The target is a PIN domain-containing protein from Actinomycetota.

Target sequence: MLILDSGGLSRLSQRTRRAAALIAALRDENLWPPVVPTVVIAESTSGAARTDTNVNRLLKSCDVETIVPETTARRAGYLRARAGAGSAVDALLVAMAEPGGTVLTGDRADLEALAAHAQGVVVEVV

Starting nanobody, numbered sequentially along the chain: QVQLVESGGGSVQAGGSLRLSCVASGDTFSINVAGWFRQAPGKEREGVAALDTDDGETYYADSVKGRFTVSLDNAKNTVYLQMNSLKPEDTALYYCAAGPLFSEDPTDELFFFYWGQGTQVTVSA

All structures and binding effects here are predicted, not measured.

The first design makes N32D in CDR1 and S103R in CDR3, and the predicted hold on the target is looser. Neither it nor the starting nanobody docks convincingly, so there are no contacts to explain the difference. The start remains the incumbent.

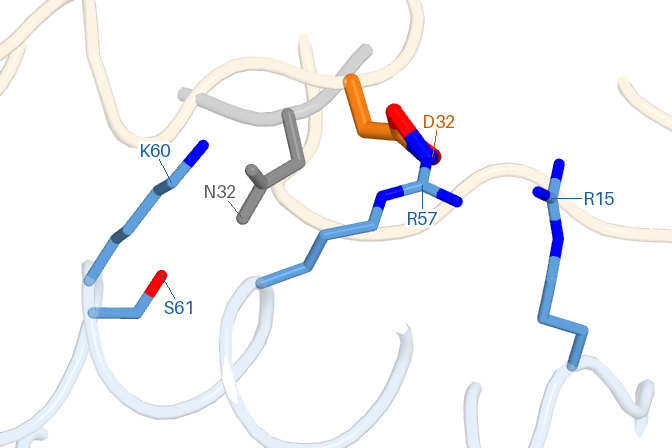
N32D near target Arg15, Arg57, Lys60 and Ser61, with the old side chain gray, the new one orange and target residues blue. Each close-up shows one of several predicted models, with close polar atoms joined by dashes; a bond that most other predictions lack is treated as absent in the text.

With L110Y and F113V in CDR3, the modelled interaction is disfavoured. One position gains an aromatic ring and the other loses one, but without a reliable pose I cannot interpret either.

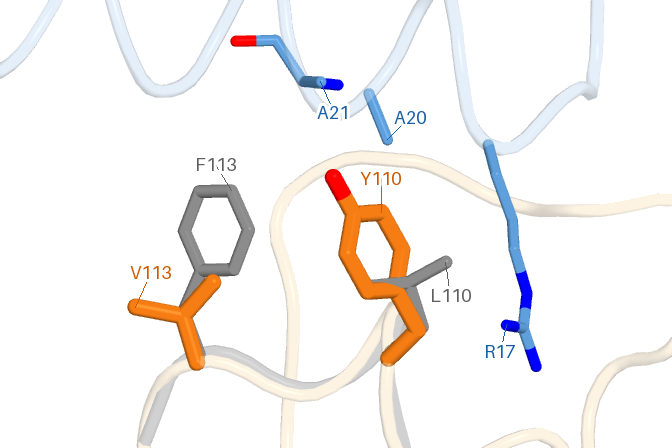
L110Y and F113V near target Arg17, Ala20 and Ala21, with the old binder laid onto the new pose.

D55Y in CDR2 with F113Q is predicted to lower affinity. The pair removes an acid and makes a hydrophobic position polar. The placement is still uncertain, and the start stays.

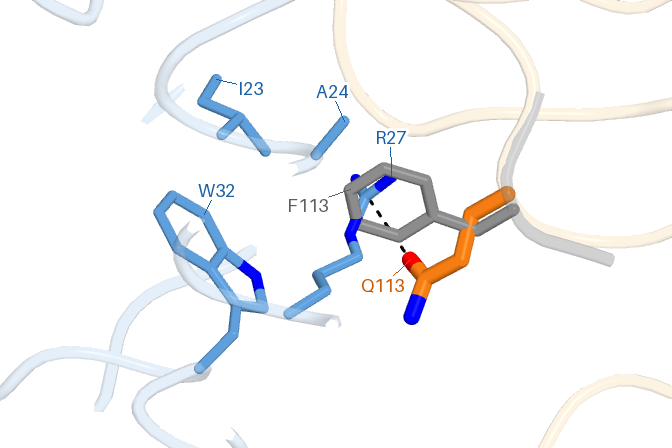
F113Q near target Ile23, Ala24, Arg27 and Trp32.

The computed effect of D54V and L110R on binding is strongly positive. A credible pose appears, with Val54 of CDR2 against target Arg57 and Arg110 of CDR3 grazing target Ala21 and Ala24. These modest contacts hardly explain so large a gain, and neither replacement is tested alone. Both pass into the new incumbent.

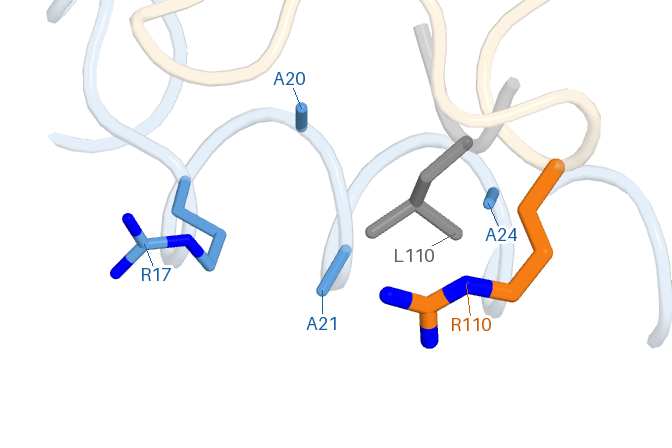
L110R near target Arg17, Ala20, Ala21 and Ala24.

F102Y and F111D, both in CDR3, send predicted binding sharply downward, and the pose dissolves. In the incumbent, Phe102 hydrogen-bonds through its backbone to target Arg15, which tyrosine could also do. Phe111 covers target Ala20, Ala21 and Ala24. I suspect Asp111 more, since a charge is costly to bury against a helix face of methyl groups.

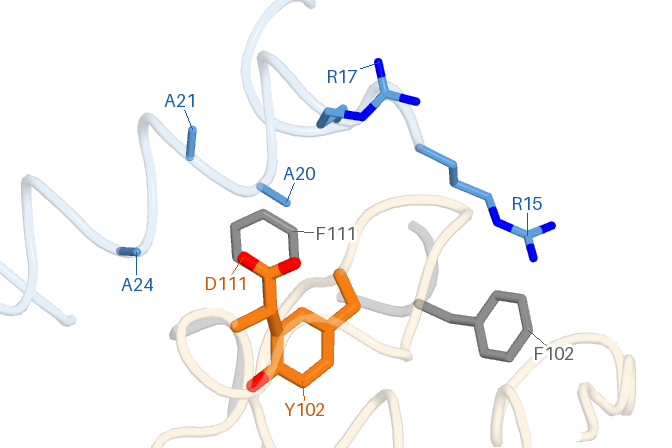
F111D and F102Y laid onto the earlier pose, near target Arg15, Arg17, Ala20, Ala21 and Ala24.

With D52Q in CDR2 and E104W in CDR3, the predicted hold is far looser, and no dependable pose survives. The binder's Asp52 forms salt bridges with target Arg15 and Arg57. Its Glu104 lies along the target's Thr16, hydrogen-bonding to the main chain at Arg15 and Arg17. Taking both acids from such a basic patch probably costs too much.

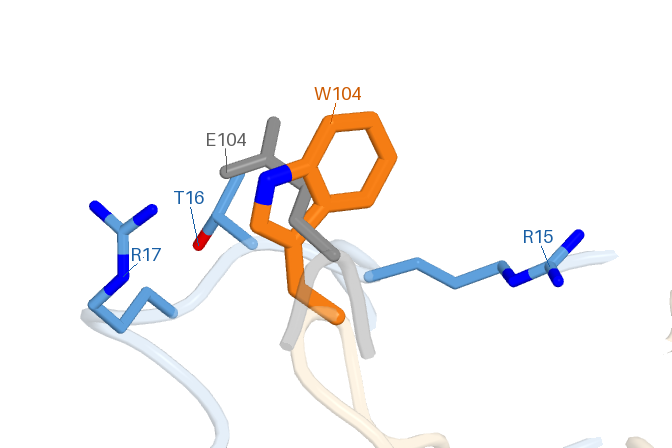
E104W laid onto the earlier pose, near target Arg15, Thr16 and Arg17.

Under D108E alone, the modelled interaction is favoured. Asp108 in CDR3 has no stable partner, whereas Glu108 forms a salt bridge with target Arg17, presumably because the extra methylene gives it the reach. The binder's Arg110 also settles onto target Ala21, while Phe111 leaves target Ala24. This becomes the incumbent.

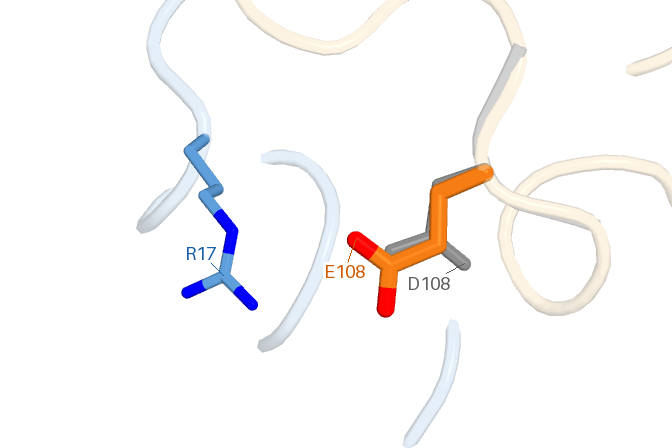
D108E near target Arg17.

D52W with F111Y is predicted to lower affinity greatly, and the docking becomes unreliable. Tryptophan cannot replace Asp52's salt bridges to target Arg15 and Arg57. Tyrosine adds a hydroxyl to the ring that rests on target Arg17, Ala20 and Ala21. Either could be responsible, though both designs that remove Asp52 have now lost the pose.

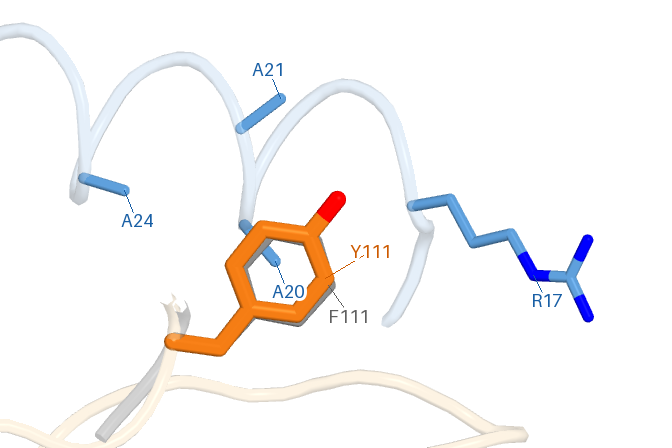
F111Y near target Arg17, Ala20, Ala21 and Ala24.

The computed effect of S30T in CDR1 and E57S in CDR2 is negative. Thr30 keeps serine's backbone hydrogen bond to target Ser61 and adds some packing there. The binder's Ser57, however, only brushes target Arg15, where glutamate made a salt bridge. The lost charge pair seems to outweigh the packing, and neither replacement is kept.

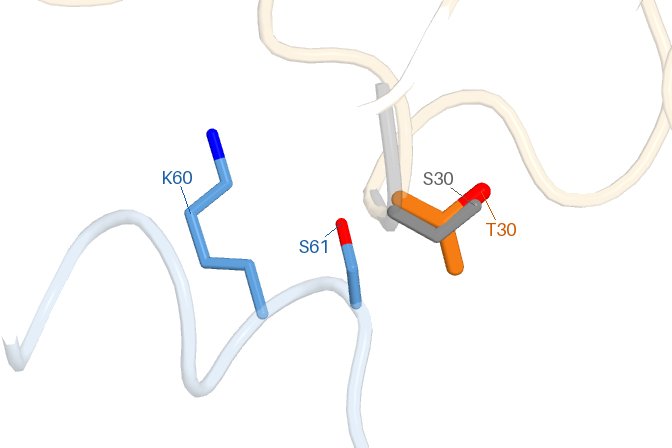
S30T near target Lys60 and Ser61.

V54Y and D105E move predicted binding upward. Valine packs only on target Arg57, while the larger Tyr54 spreads across Thr53, Arg57 and Lys60, whose long side chains suit a ring. In CDR3, Glu105 gives up aspartate's salt bridge and hardly meets target Arg17. The binder's Arg110 gains packing on target Ala24, and Phe102 loses its hydrogen bond to target Arg15. Tyrosine looks the likelier contributor, but both enter the incumbent.

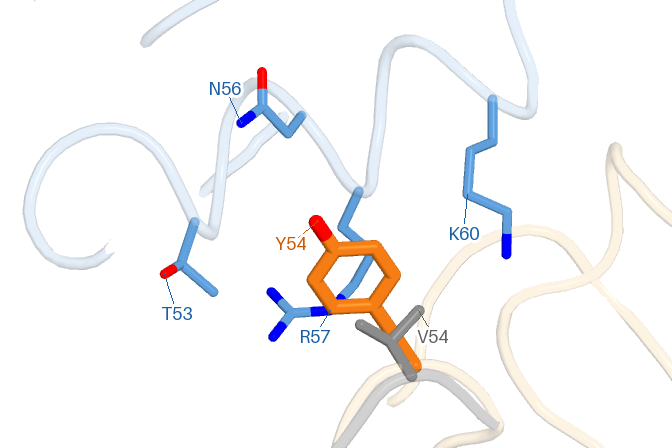
V54Y near target Thr53, Asn56, Arg57 and Lys60.

With F29W in CDR1 and F102D, the predicted hold is much looser, and the binder has no clear placement. Phe29 packs on target Lys60, where an indole may be too bulky. Phe102 only skims target Arg15, so its contacts explain little, though the ring might help shape CDR3.

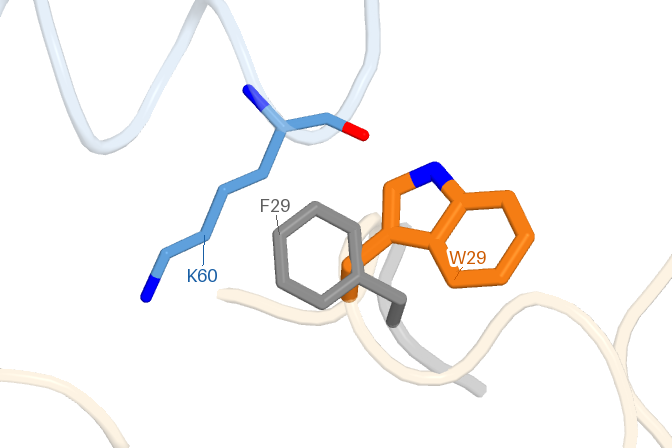
F29W near target Lys60.

Under Y54F and E104R, the modelled interaction is strongly disfavoured. Phe54 keeps tyrosine's packing on target Thr53, Arg57 and Lys60. Arg104, though, loses glutamate's main-chain hydrogen bond to target Arg15 and its contact with Thr16, and puts a positive charge beside that arginine. Repulsion is the probable cause, and the binder's Ser103 settling on target Thr16 does not compensate.

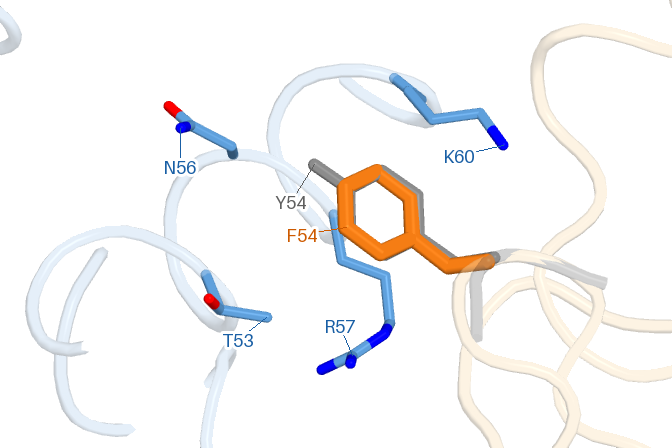
Y54F near target Thr53, Asn56, Arg57 and Lys60.

N32V with Y54D is predicted to lower affinity steeply, leaving no trustworthy pose. The binder's Asn32 hydrogen-bonds to target Lys60, Ser61 and the backbone of Arg57, which valine's side chain cannot do. Aspartate also removes the ring that covered target Thr53, Arg57 and Lys60. This design alone cannot separate the two losses.

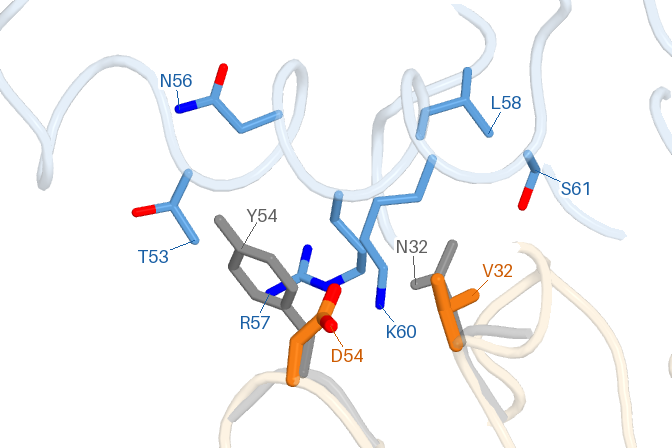
Y54D and N32V laid onto the earlier pose, near target Thr53, Arg57, Lys60 and Ser61.

The computed effect of F102M and S103E is strongly negative. Met102 touches target Arg15 as lightly as phenylalanine does. Glu103 presses on target Thr16, Arg17 and Ala20, which serine only grazes, and the neighbouring Glu104 loses its main-chain bond to target Arg15 and its packing on Thr16. I infer that the bigger side chain pushes CDR3 out of position, even though its charge suits the surface.

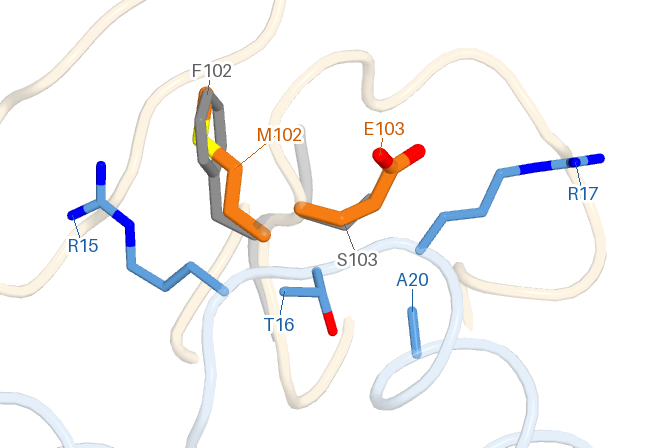
S103E and F102M near target Arg15, Thr16, Arg17 and Ala20.

Y54D, now with P106G in CDR3, takes predicted binding upward. Asp54 trades the ring's broad packing for salt bridges to target Arg57 and Lys60. Pro106 has no steady contact and Gly106 just grazes target Arg17, but glycine may let the loop relax. The binder's Ser103 now hydrogen-bonds to the backbone of target Arg17, and Arg110 no longer sits close to that like charge, though the binder's Glu57 loses its bridge to target Arg15. This is the new incumbent, and it suggests that N32V drove the earlier loss with Y54D.

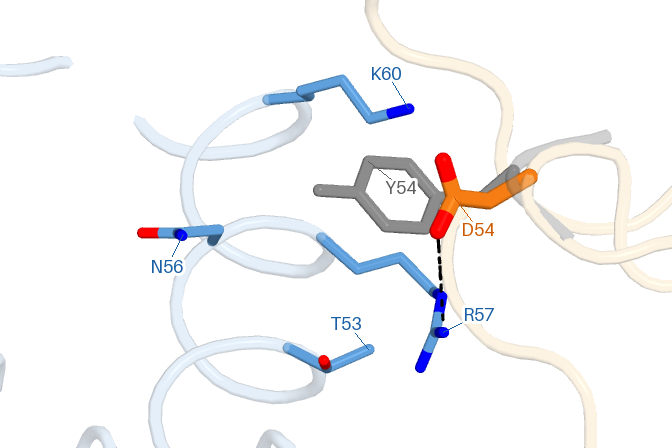
Y54D near target Thr53, Asn56, Arg57 and Lys60.

With P100N and G106L in CDR3, the predicted hold is far looser, and the pose is lost. Pro100 packs on target Trp32, a favourable pairing of rings that asparagine cannot reproduce. Leucine may also crowd the loop where glycine approaches target Arg17. The incumbent stands.

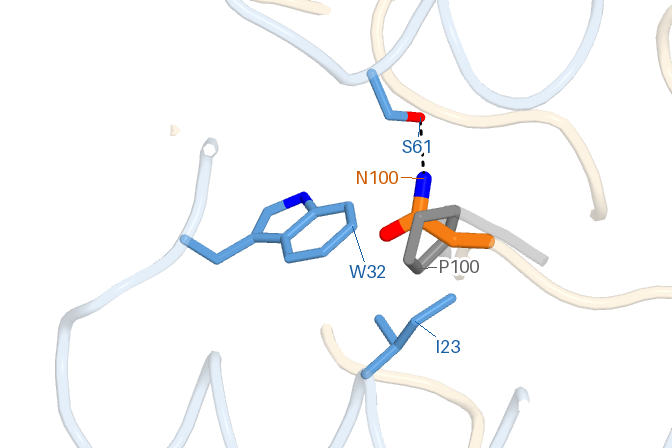
P100N near target Ile23, Trp32 and Ser61.

The best design is therefore the one made by Y54D and P106G, predicted to bind far better than the start and with a confident interface. Position 54 is back to its original aspartate, so the net replacements are D105E, P106G, D108E and L110R.

Final sequence: QVQLVESGGGSVQAGGSLRLSCVASGDTFSINVAGWFRQAPGKEREGVAALDTDDGETYYADSVKGRFTVSLDNAKNTVYLQMNSLKPEDTALYYCAAGPLFSEEGTEERFFFYWGQGTQVTVSA

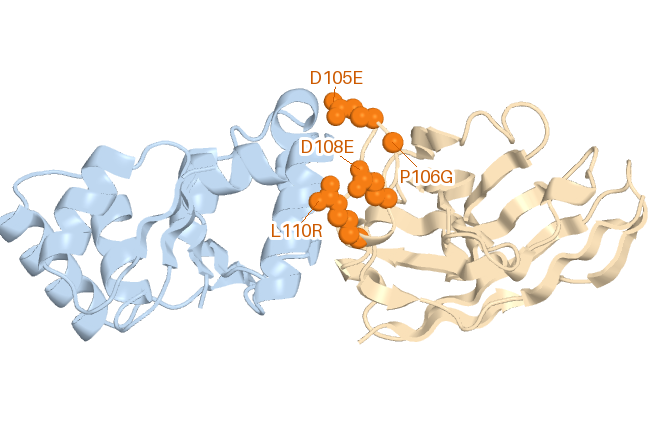
The final complex, with the target pale blue, the binder pale orange and side chains that differ from the start as orange spheres.

The predictions favour a binder that meets this target's basic residues with acids. Asp52 and Asp55 pair with target Arg15 and Arg57, Asp54 with Arg57 and Lys60, Glu104 with Arg15, and Glu108, with its longer reach, with Arg17. Position 54 also accepts tyrosine.

Nonpolar contacts lie alongside. The binder's Leu101 and Phe111 cover the target helix around Ala20, Phe113 meets Ile23, Arg27 and Trp32, and Pro100 rests on Trp32. Arg110 packs on target Ala21 and Ala24, and Phe29 on target Lys60. The models also favour polar Asn32 for hydrogen bonds to the target's Arg57 backbone and Ser61, and small residues at binder positions 103 and 106.

They argue against removing Asp52, placing a positive charge at 104, making 100 or 111 more polar, putting a hydrophobic residue at 32, or enlarging 103. Those warnings all come from paired replacements, so each remains an inference.